# Mutating a minibinder against a Roseibium DUF2493 domain-containing protein

Target sequence: MLNVIVTGGRDYDDGPFVSETLSKLHASRSGPITRLVNGGARGVDTFAKDWAIANGVQVVTVKADWDRFGKGAGPIRNREMAFGYPDSTLVAFPGNSGTKDMIQVALDHGMMILQYGEPANNEPDLFGGLRSSFAHV

Starting binder sequence: MRRPSYAARFRRAVERLNRSRVNHPEFREMRRIIQELKRSGGGSEEEIAEILEIIAERARKLGRELARARSREDKERLREHIMYFSQLALYLIL

Predicted complex (target, then binder):
Amino acid sequence: MLNVIVTGGRDYDDGPFVSETLSKLHASRSGPITRLVNGGARGVDTFAKDWAIANGVQVVTVKADWDRFGKGAGPIRNREMAFGYPDSTLVAFPGNSGTKDMIQVALDHGMMILQYGEPANNEPDLFGGLRSSFAHV
Amino acid sequence: MRRPSYAARFRRAVERLNRSRVNHPEFREMRRIIQELKRSGGGSEEEIAEILEIIAERARKLGRELARARSREDKERLREHIMYFSQLALYLIL
């Protein structure tokens, strides 16, 4: 069983890739996905939420309070997700500074990070570009 | 004939891990153990679950160390180790 926090760009438009990725995880040996936490934004968050609803997976949406915190609302919401749902794995799709902040927060909480759709980083690759392999799935 | 389980071998490799190294050879041994398990028909669900728990437990420990780390070099090493464990978990479940 797998609990996930999903993060990614507000302008990311490949909904089918998000759905396919989540379906593969759901069917994997770590599956099923039992809870999906998202940040309530458009883009990846919406695609993930829609996938969870369609598959009968519990959805938790943690919205940023822009009216109260302004520019700081995103980072605060990211910390709320990690603190509130610490038994989660982070599933990350391409994004911007908000997505990078969420990845950093999840690492600081000791979460495993499953990154999709991004070029491989510069570190030595244990599996011949594992992140790139998932990008090509 | 009895052999140490894949999970027992994996745990020993994790225990040898020294956080002072950036490119630790024990990660290659962990990958090799998972590769052997996958070639042998994927192992039992119990053994796969045990290895996944070893990985998760170590990632949580590394996260706690990361939260207390003060130097940029230590933080980067700890993050890199969490990322390597994430890669191993993916390899195991695929």

The target was a DUF2493 domain-containing protein from Roseibium. The site included the strand from Ile113 to Tyr116, the loop leading into it, the helix bearing Leu107 and Asp108, a loop at Arg29 and the C-terminal stretch. All structures and binding effects were predicted computationally, and none was measured.

The 94-residue binder initially engaged mostly through helix 4, where Arg79 formed a salt bridge with target Asp108, Ile82 and Met83 lay against target Leu107, and Ser86 hydrogen-bonded to the backbone of target Ile113. From helix 3, Glu45 formed a salt bridge with target Arg29. Each step mutated the working design, meaning the best binder up to that point.

## Step 1: Ile48 to Met

With Ile48 to Met, predicted binding stayed about where it was. The helix 3 isoleucine rested against target Arg29, and methionine did the same, suggesting that either hydrophobic side chain could serve there. The starting sequence remained the working design.

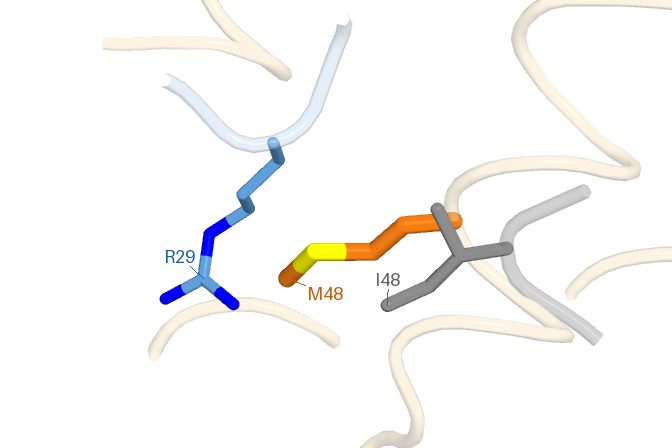
Ile48 to Met beside target Arg29, with the old side chain in gray, the new one in orange and target residues in blue. The close-ups each come from a single predicted structure, whose polar contacts are dashed; some don't hold up in repeat predictions, and the text doesn't count them.

## Step 2: Arg79 to Tyr and Glu80 to Leu

Following Arg79 to Tyr and Glu80 to Leu, the target was predicted to be bound less well than by the working design. Arg79 had touched target Gln104 and Leu107 and paired with Asp108, whereas Glu80 had no consistent partner. The variant could not be placed reliably and was dropped. Losing the positive charge opposite Asp108 was a plausible cause, although neither mutation was tried alone.

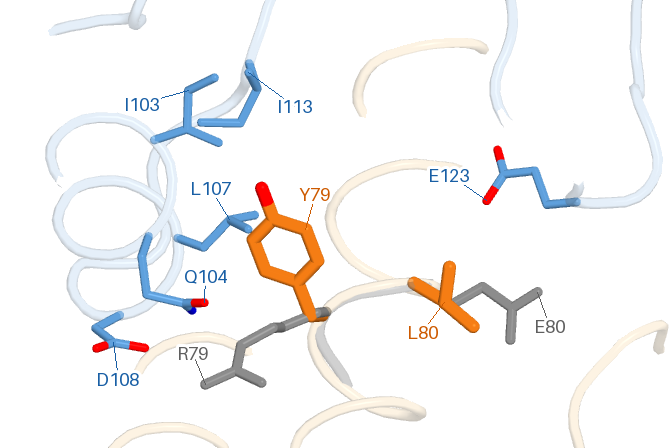
Arg79 to Tyr and Glu80 to Leu, overlaid on the earlier pose, near target Gln104, Leu107 and Asp108.

## Step 3: Leu66 to Phe

The Leu66 to Phe variant was expected to bind less tightly than the working design. Leucine on helix 3 had leaned on target Asp108, but with phenylalanine the binding geometry became uncertain. The larger, rigid ring may have fitted poorly against the target helix. Leucine was kept.

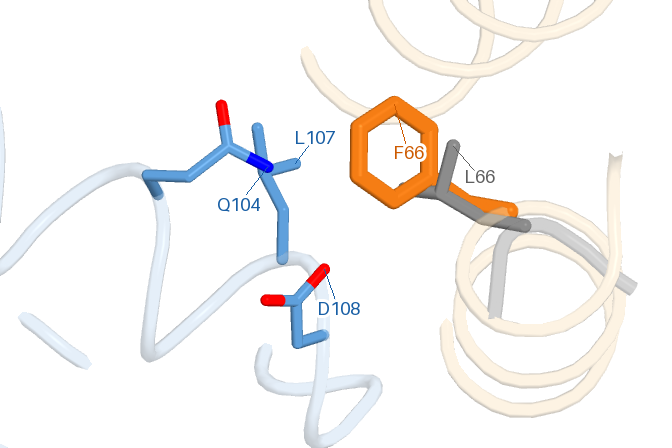
Leu66 to Phe beside target Gln104, Leu107 and Asp108.

## Step 4: Leu90 to Ile

The computed effect of Leu90 to Ile on binding was negative. Leu90, on helix 4, had contacted target Phe134, and the variant gave no dependable arrangement with the target. Because the two side chains are isomers, the loss suggested that shape mattered here in addition to hydrophobicity. The mutation was discarded.

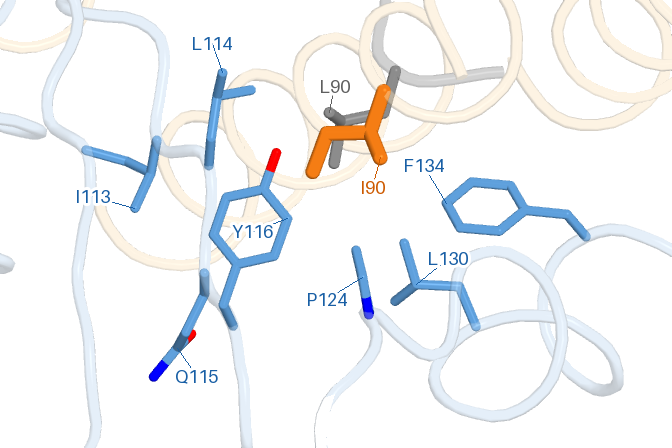
Leu90 to Ile near target Leu114, Gln115, Tyr116 and Phe134.

## Step 5: Ile93 to Asp

Predicted binding placed Ile93 to Asp about level with the working design. At the end of helix 4, isoleucine only grazed target Leu25, Ser28 and Ser30. Aspartate grazed these and Arg29 without forming a salt bridge, while binder Ile55 gained contact with target Met112. The position was perhaps too loosely engaged for the charge to matter, and the mutation was not kept.

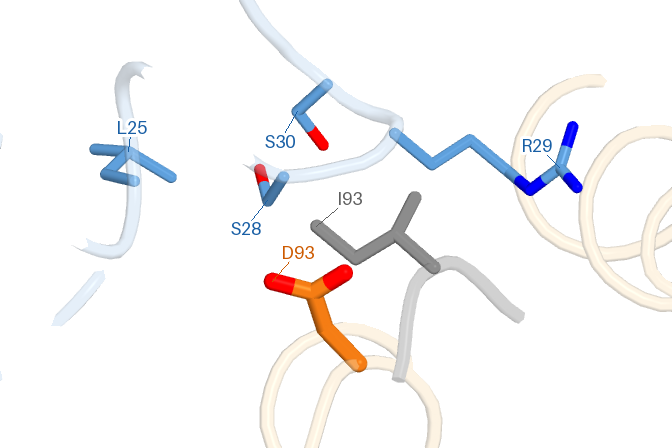
Ile93 to Asp near target Leu25, Ser28, Arg29 and Ser30.

## Step 6: Ala89 to Ser

Following Ala89 to Ser, the modelled complex was about equally stable. Serine sat against target Met112, which alanine had hardly reached. The binder also shifted, bringing its Ile55 and Ala59 onto Met112 and its Ile93 onto target Leu25. The contacts did not explain why this extra packing brought no benefit. Alanine stayed.

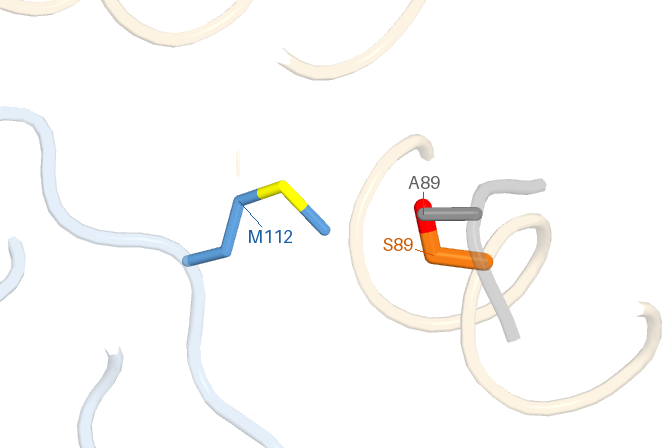
Ala89 to Ser beside target Met112.

## Step 7: Gln87 to Lys

With Gln87 to Lys, predicted binding went up. The helix 4 glutamine had hydrogen-bonded to target Glu123 and touched Leu130. Lysine gave up the Leu130 contact but formed a salt bridge with Glu123, so pairing opposite charges probably outweighed the lost packing. Lys87 entered the working design.

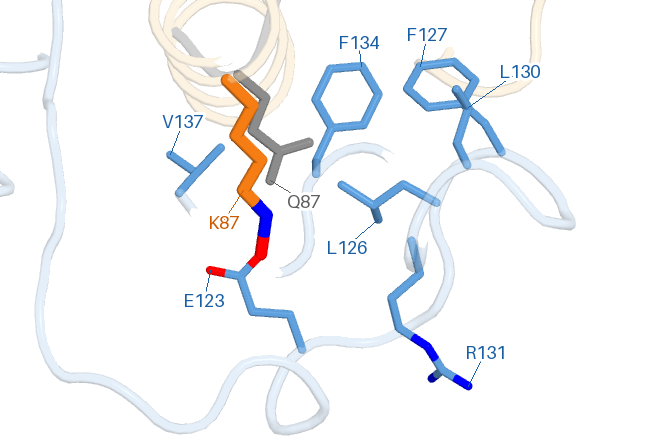
Gln87 to Lys near target Glu123, Leu130 and Phe134.

## Step 8: Glu45 to Ala

After Glu45 to Ala, the target was expected to be held more weakly than by the working design. In that design Glu45 lay against target Arg29, though without the initial salt bridge. Alanine made no lasting contact, and probably lacked both the reach and the complementary charge that suited the arginine. Glutamate was retained.

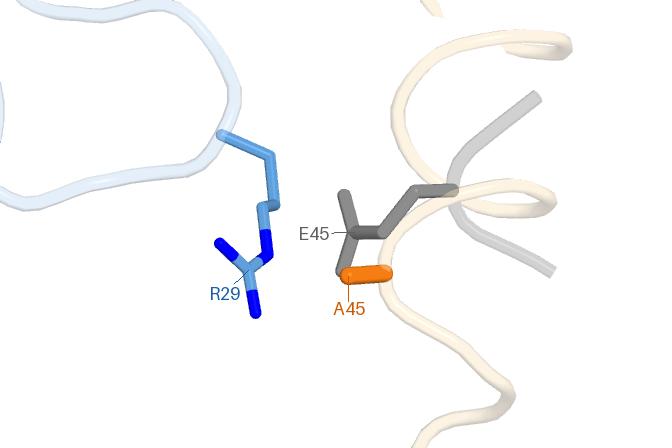
Glu45 to Ala near target Arg29.

## Step 9: Lys87 to Pro

The Lys87 to Pro variant was predicted to bind far less tightly than the working design. It removed the charge that paired with target Glu123, and no trustworthy pose emerged. Proline also lacks the backbone amide hydrogen needed within a helix, so it may have distorted helix 4. Lysine stayed.

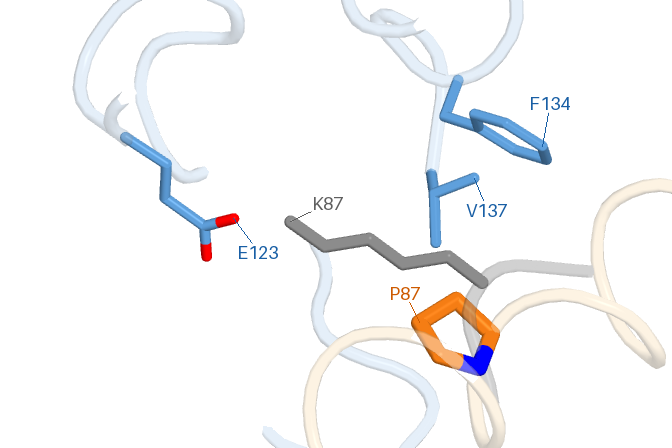
Lys87 to Pro, overlaid on the earlier pose, near target Glu123, Phe134 and Val137.

## Step 10: Arg60 to Asn and Tyr91 to His

The modelled effect of Arg60 to Asn with Tyr91 to His on binding was strongly negative. Arg60 had only brushed target Gly110, and Tyr91 had only brushed target Val137, yet the variant could not be positioned with confidence. Such faint contacts did not account for the size of the loss, and neither mutation could be singled out. Both were dropped.

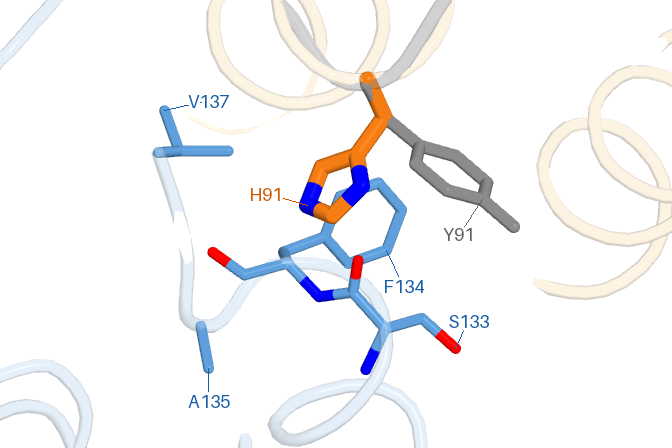
Tyr91 to His, overlaid on the earlier pose, near target Ser133, Phe134, Ala135 and Val137.

## Step 11: Glu45 to Thr

Computed binding put Glu45 to Thr below the working design. Threonine scarcely reached target Arg29, where glutamate had packed. The binder moved and brought its Leu90 and Tyr91 against target Leu126, which apparently did not compensate. As with alanine, a short, neutral side chain seemed a poor partner for the arginine, and Glu45 remained.

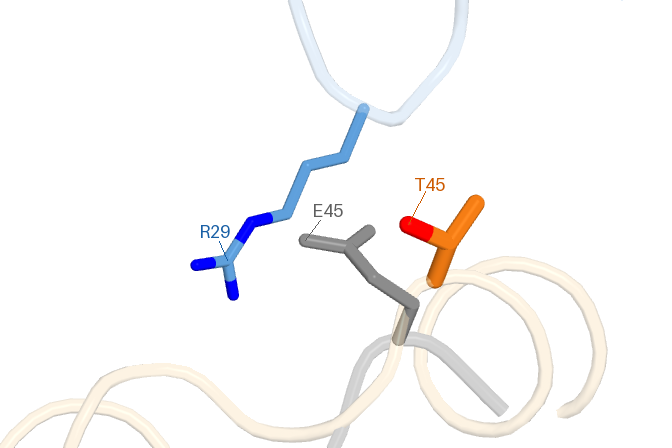
Glu45 to Thr near target Arg29.

## Step 12: Glu45 to Leu and Lys87 to Arg

Following Glu45 to Leu and Lys87 to Arg, the complex was predicted to be much less stable. The old residues had engaged target Arg29 and Glu123, respectively, but the new pose was too uncertain to assign contacts. Removing Glu45 had already proved costly, while arginine preserved the charge at 87 in a bulkier form. Their shares of the loss could not be separated, and neither was adopted.

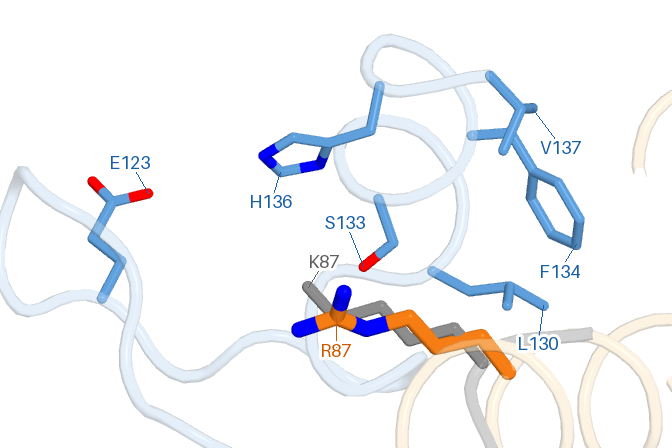
Lys87 to Arg near target Glu123, Leu130 and Phe134.

## Step 13: Ile82 to Phe

With Ile82 to Phe, predicted binding fell sharply. Isoleucine had made a hydrophobic contact from helix 4 to target Leu107, and the variant had no well-defined placement. The space beside Leu107 was probably too tight for an aromatic ring. Ile82 was kept.

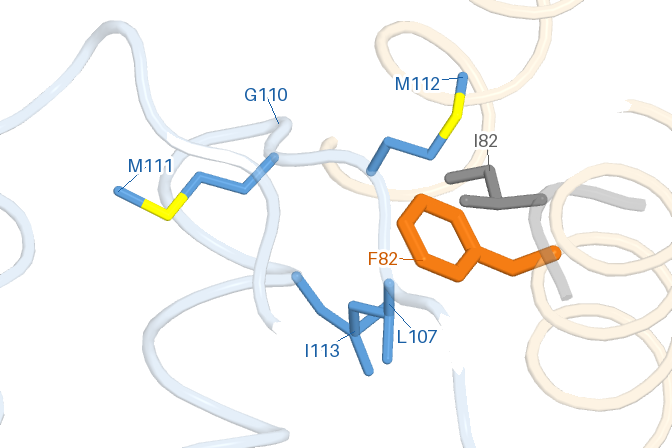
Ile82 to Phe near target Leu107, Met112 and Ile113.

## Step 14: Tyr84 to Arg and Ile93 to Leu

Following Tyr84 to Arg and Ile93 to Leu, the target was predicted to be bound far better than by the working design. Tyr84 had rested on target Phe127, which arginine only skimmed. Ile93 had by then settled against target Ser30, whereas leucine met Leu114 on the target strand. Binder Arg60 also gained a backbone-to-backbone hydrogen bond with target Gly110.

The hydrophobic pairing of the leucines and the new hydrogen bond could both have helped, but neither mutation was tested alone. They were carried forward together.

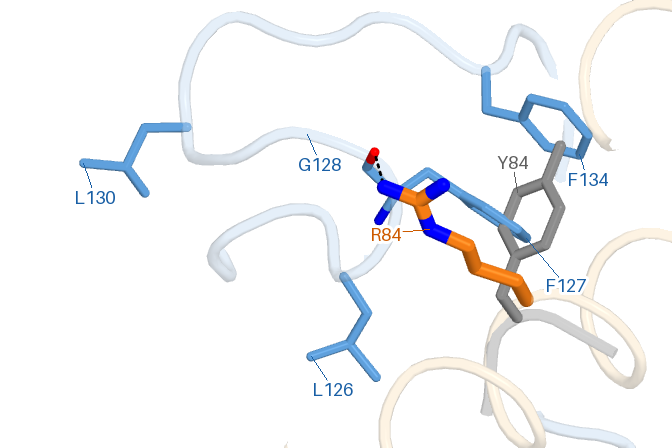
Tyr84 to Arg near target Leu126, Phe127 and Leu130.

## Step 15: Leu90 to Asn

The Leu90 to Asn variant was expected to bind much more weakly than the working design, in which Leu90 lay against target Tyr116. Asparagine instead touched target Leu114 and Phe134 and hydrogen-bonded to the Gln115 backbone. The binder shifted, and its Arg60 lost the hydrogen bond to target Gly110. Placing a polar amide among hydrophobic neighbours probably cost more than its new bond returned. Leucine stayed.

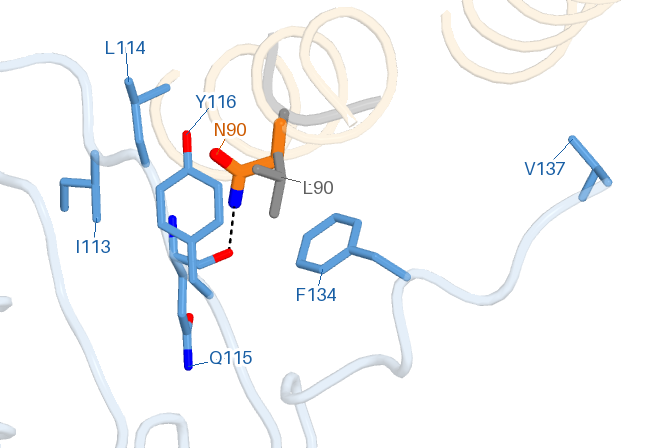
Leu90 to Asn near target Leu114, Gln115, Tyr116 and Phe134.

## Step 16: Ala59 to Ile

The predicted effect of Ala59 to Ile on binding was positive. The helix 3 alanine had made only marginal contact with target Gly110 and Met112, while isoleucine fitted against Gly110, Met111 and Met112. The larger hydrophobic side chain seemed to fill spare room along this loop, enough to offset the loss of the backbone bond between binder Arg60 and target Gly110. Ile59 joined the working design.

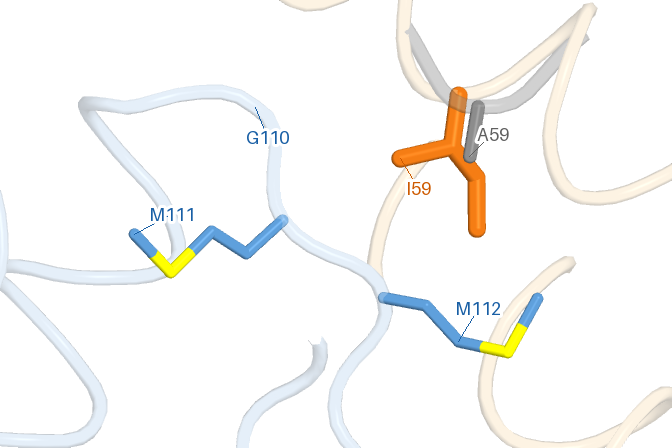
Ala59 to Ile beside target Gly110, Met111 and Met112.

## Step 17: Leu90 to Tyr and Leu94 to Val

Modelled binding placed Leu90 to Tyr with Leu94 to Val below the working design. Tyrosine kept the contact with target Tyr116 and added Gln115 as the pose shifted. At the binder's C terminus, valine lost the light contact that Leu94 had made with target Tyr116, His136 and Val137. The result was consistent with a preference for leucine at 90, though valine may have contributed. Neither mutation was kept.

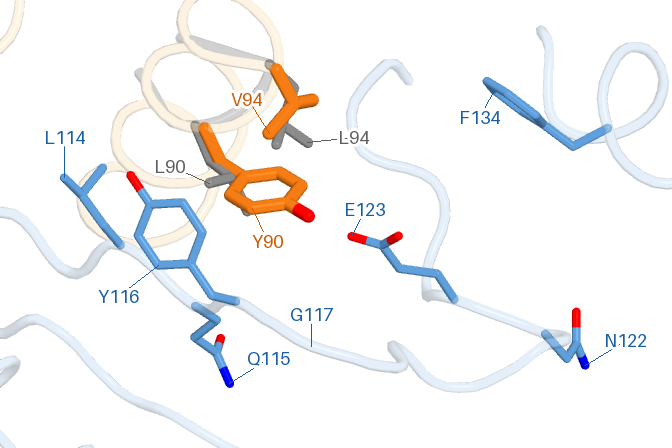
Leu90 to Tyr and Leu94 to Val, with target Leu114, Gln115, Tyr116 and Phe134.

## Step 18: Leu66 to Ile

After Leu66 to Ile, the computed stability of the complex was about the same. Isoleucine touched target Asp108 as leucine had. The binder shifted so that its Ile48 met target Arg29, while the Glu46 salt bridge and Ala49 contact to that arginine were lost. Binder Arg79 also reached target Gln104, and binder Met83 reached target Ile113. These exchanges appeared to cancel, and the working design was unchanged.

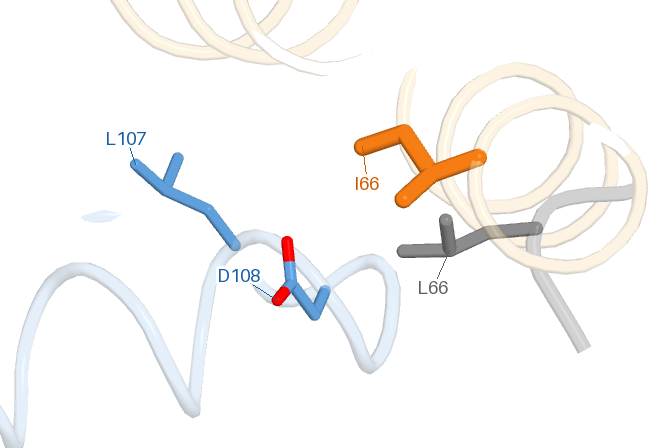
Leu66 to Ile beside target Leu107 and Asp108.

## Step 19: Ala56 to Arg and Leu66 to Ile

With Ala56 to Arg and Leu66 to Ile, predicted binding held roughly steady. Arginine lay against target Met112, which alanine had only grazed, and Ile66 again touched target Asp108. The rearrangement seen in step 18 recurred, and binder Leu93 also lost contact with target Leu114. Since Ile66 alone had been neutral, arginine seemed to add no net benefit. Neither was carried forward.

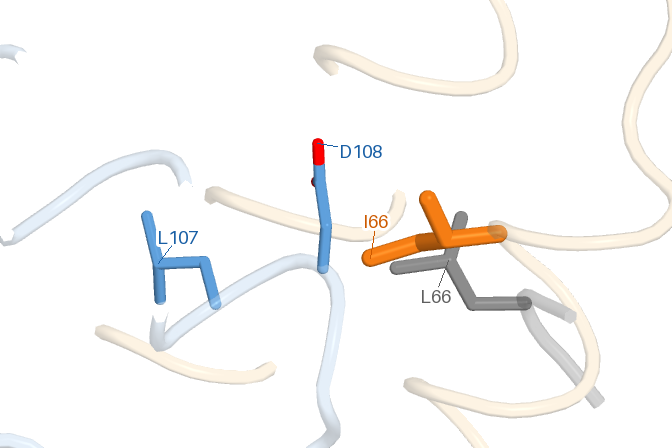
Leu66 to Ile in the double mutant, beside target Leu107 and Asp108.

## The final design

The best design came from step 16 and carried Ala59 to Ile, Tyr84 to Arg, Gln87 to Lys and Ile93 to Leu. It was predicted to bind far better than the starting binder, with a confidently modelled interface.

Final binder sequence: MRRPSYAARFRRAVERLNRSRVNHPEFREMRRIIQELKRSGGGSEEEIAEILEIIAERIRKLGRELARARSREDKERLREHIMRFSKLALYLLL

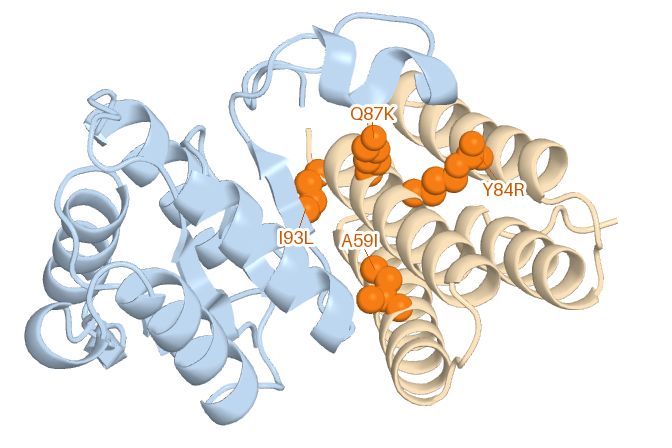
The final complex, with the target in pale blue, the binder in pale orange and side chains that differ from the start as orange spheres.

## What this target wants from a binder

The predictions favored aliphatic side chains of well-matched size across the middle of the site: binder Ile59 against the target loop from Gly110 to Met112, Ile82 against target Leu107, and Leu90 against target Tyr116. Either leucine or isoleucine served at binder position 66. Leu93, facing target Leu114, was favored together with Arg84, although their separate contributions remained unknown. Binder Met83 on target Leu107 and the Ser86 hydrogen bond to the target Ile113 backbone appeared in both the starting and final designs but were never tested.

Around that packing, the predictions favored complementary charges, with lysine at 87 near target Glu123 and glutamate at 45 near target Arg29. The Lys87 salt bridge seen in step 7 was not among the final contacts, however. The final salt bridges ran from binder Glu46 to target Arg29 and from binder Arg79 to target Asp108.

The predictions argued against phenylalanine at 66 or 82, proline at 87, short neutral residues at 45, and isoleucine or asparagine at 90. They also disfavored the paired changes tried at 79 and 80, 60 and 91, 45 and 87, and 90 and 94. Added contacts alone did not ensure better predicted binding, which seemed to depend more on matching each side chain's shape and charge to the surface it faced.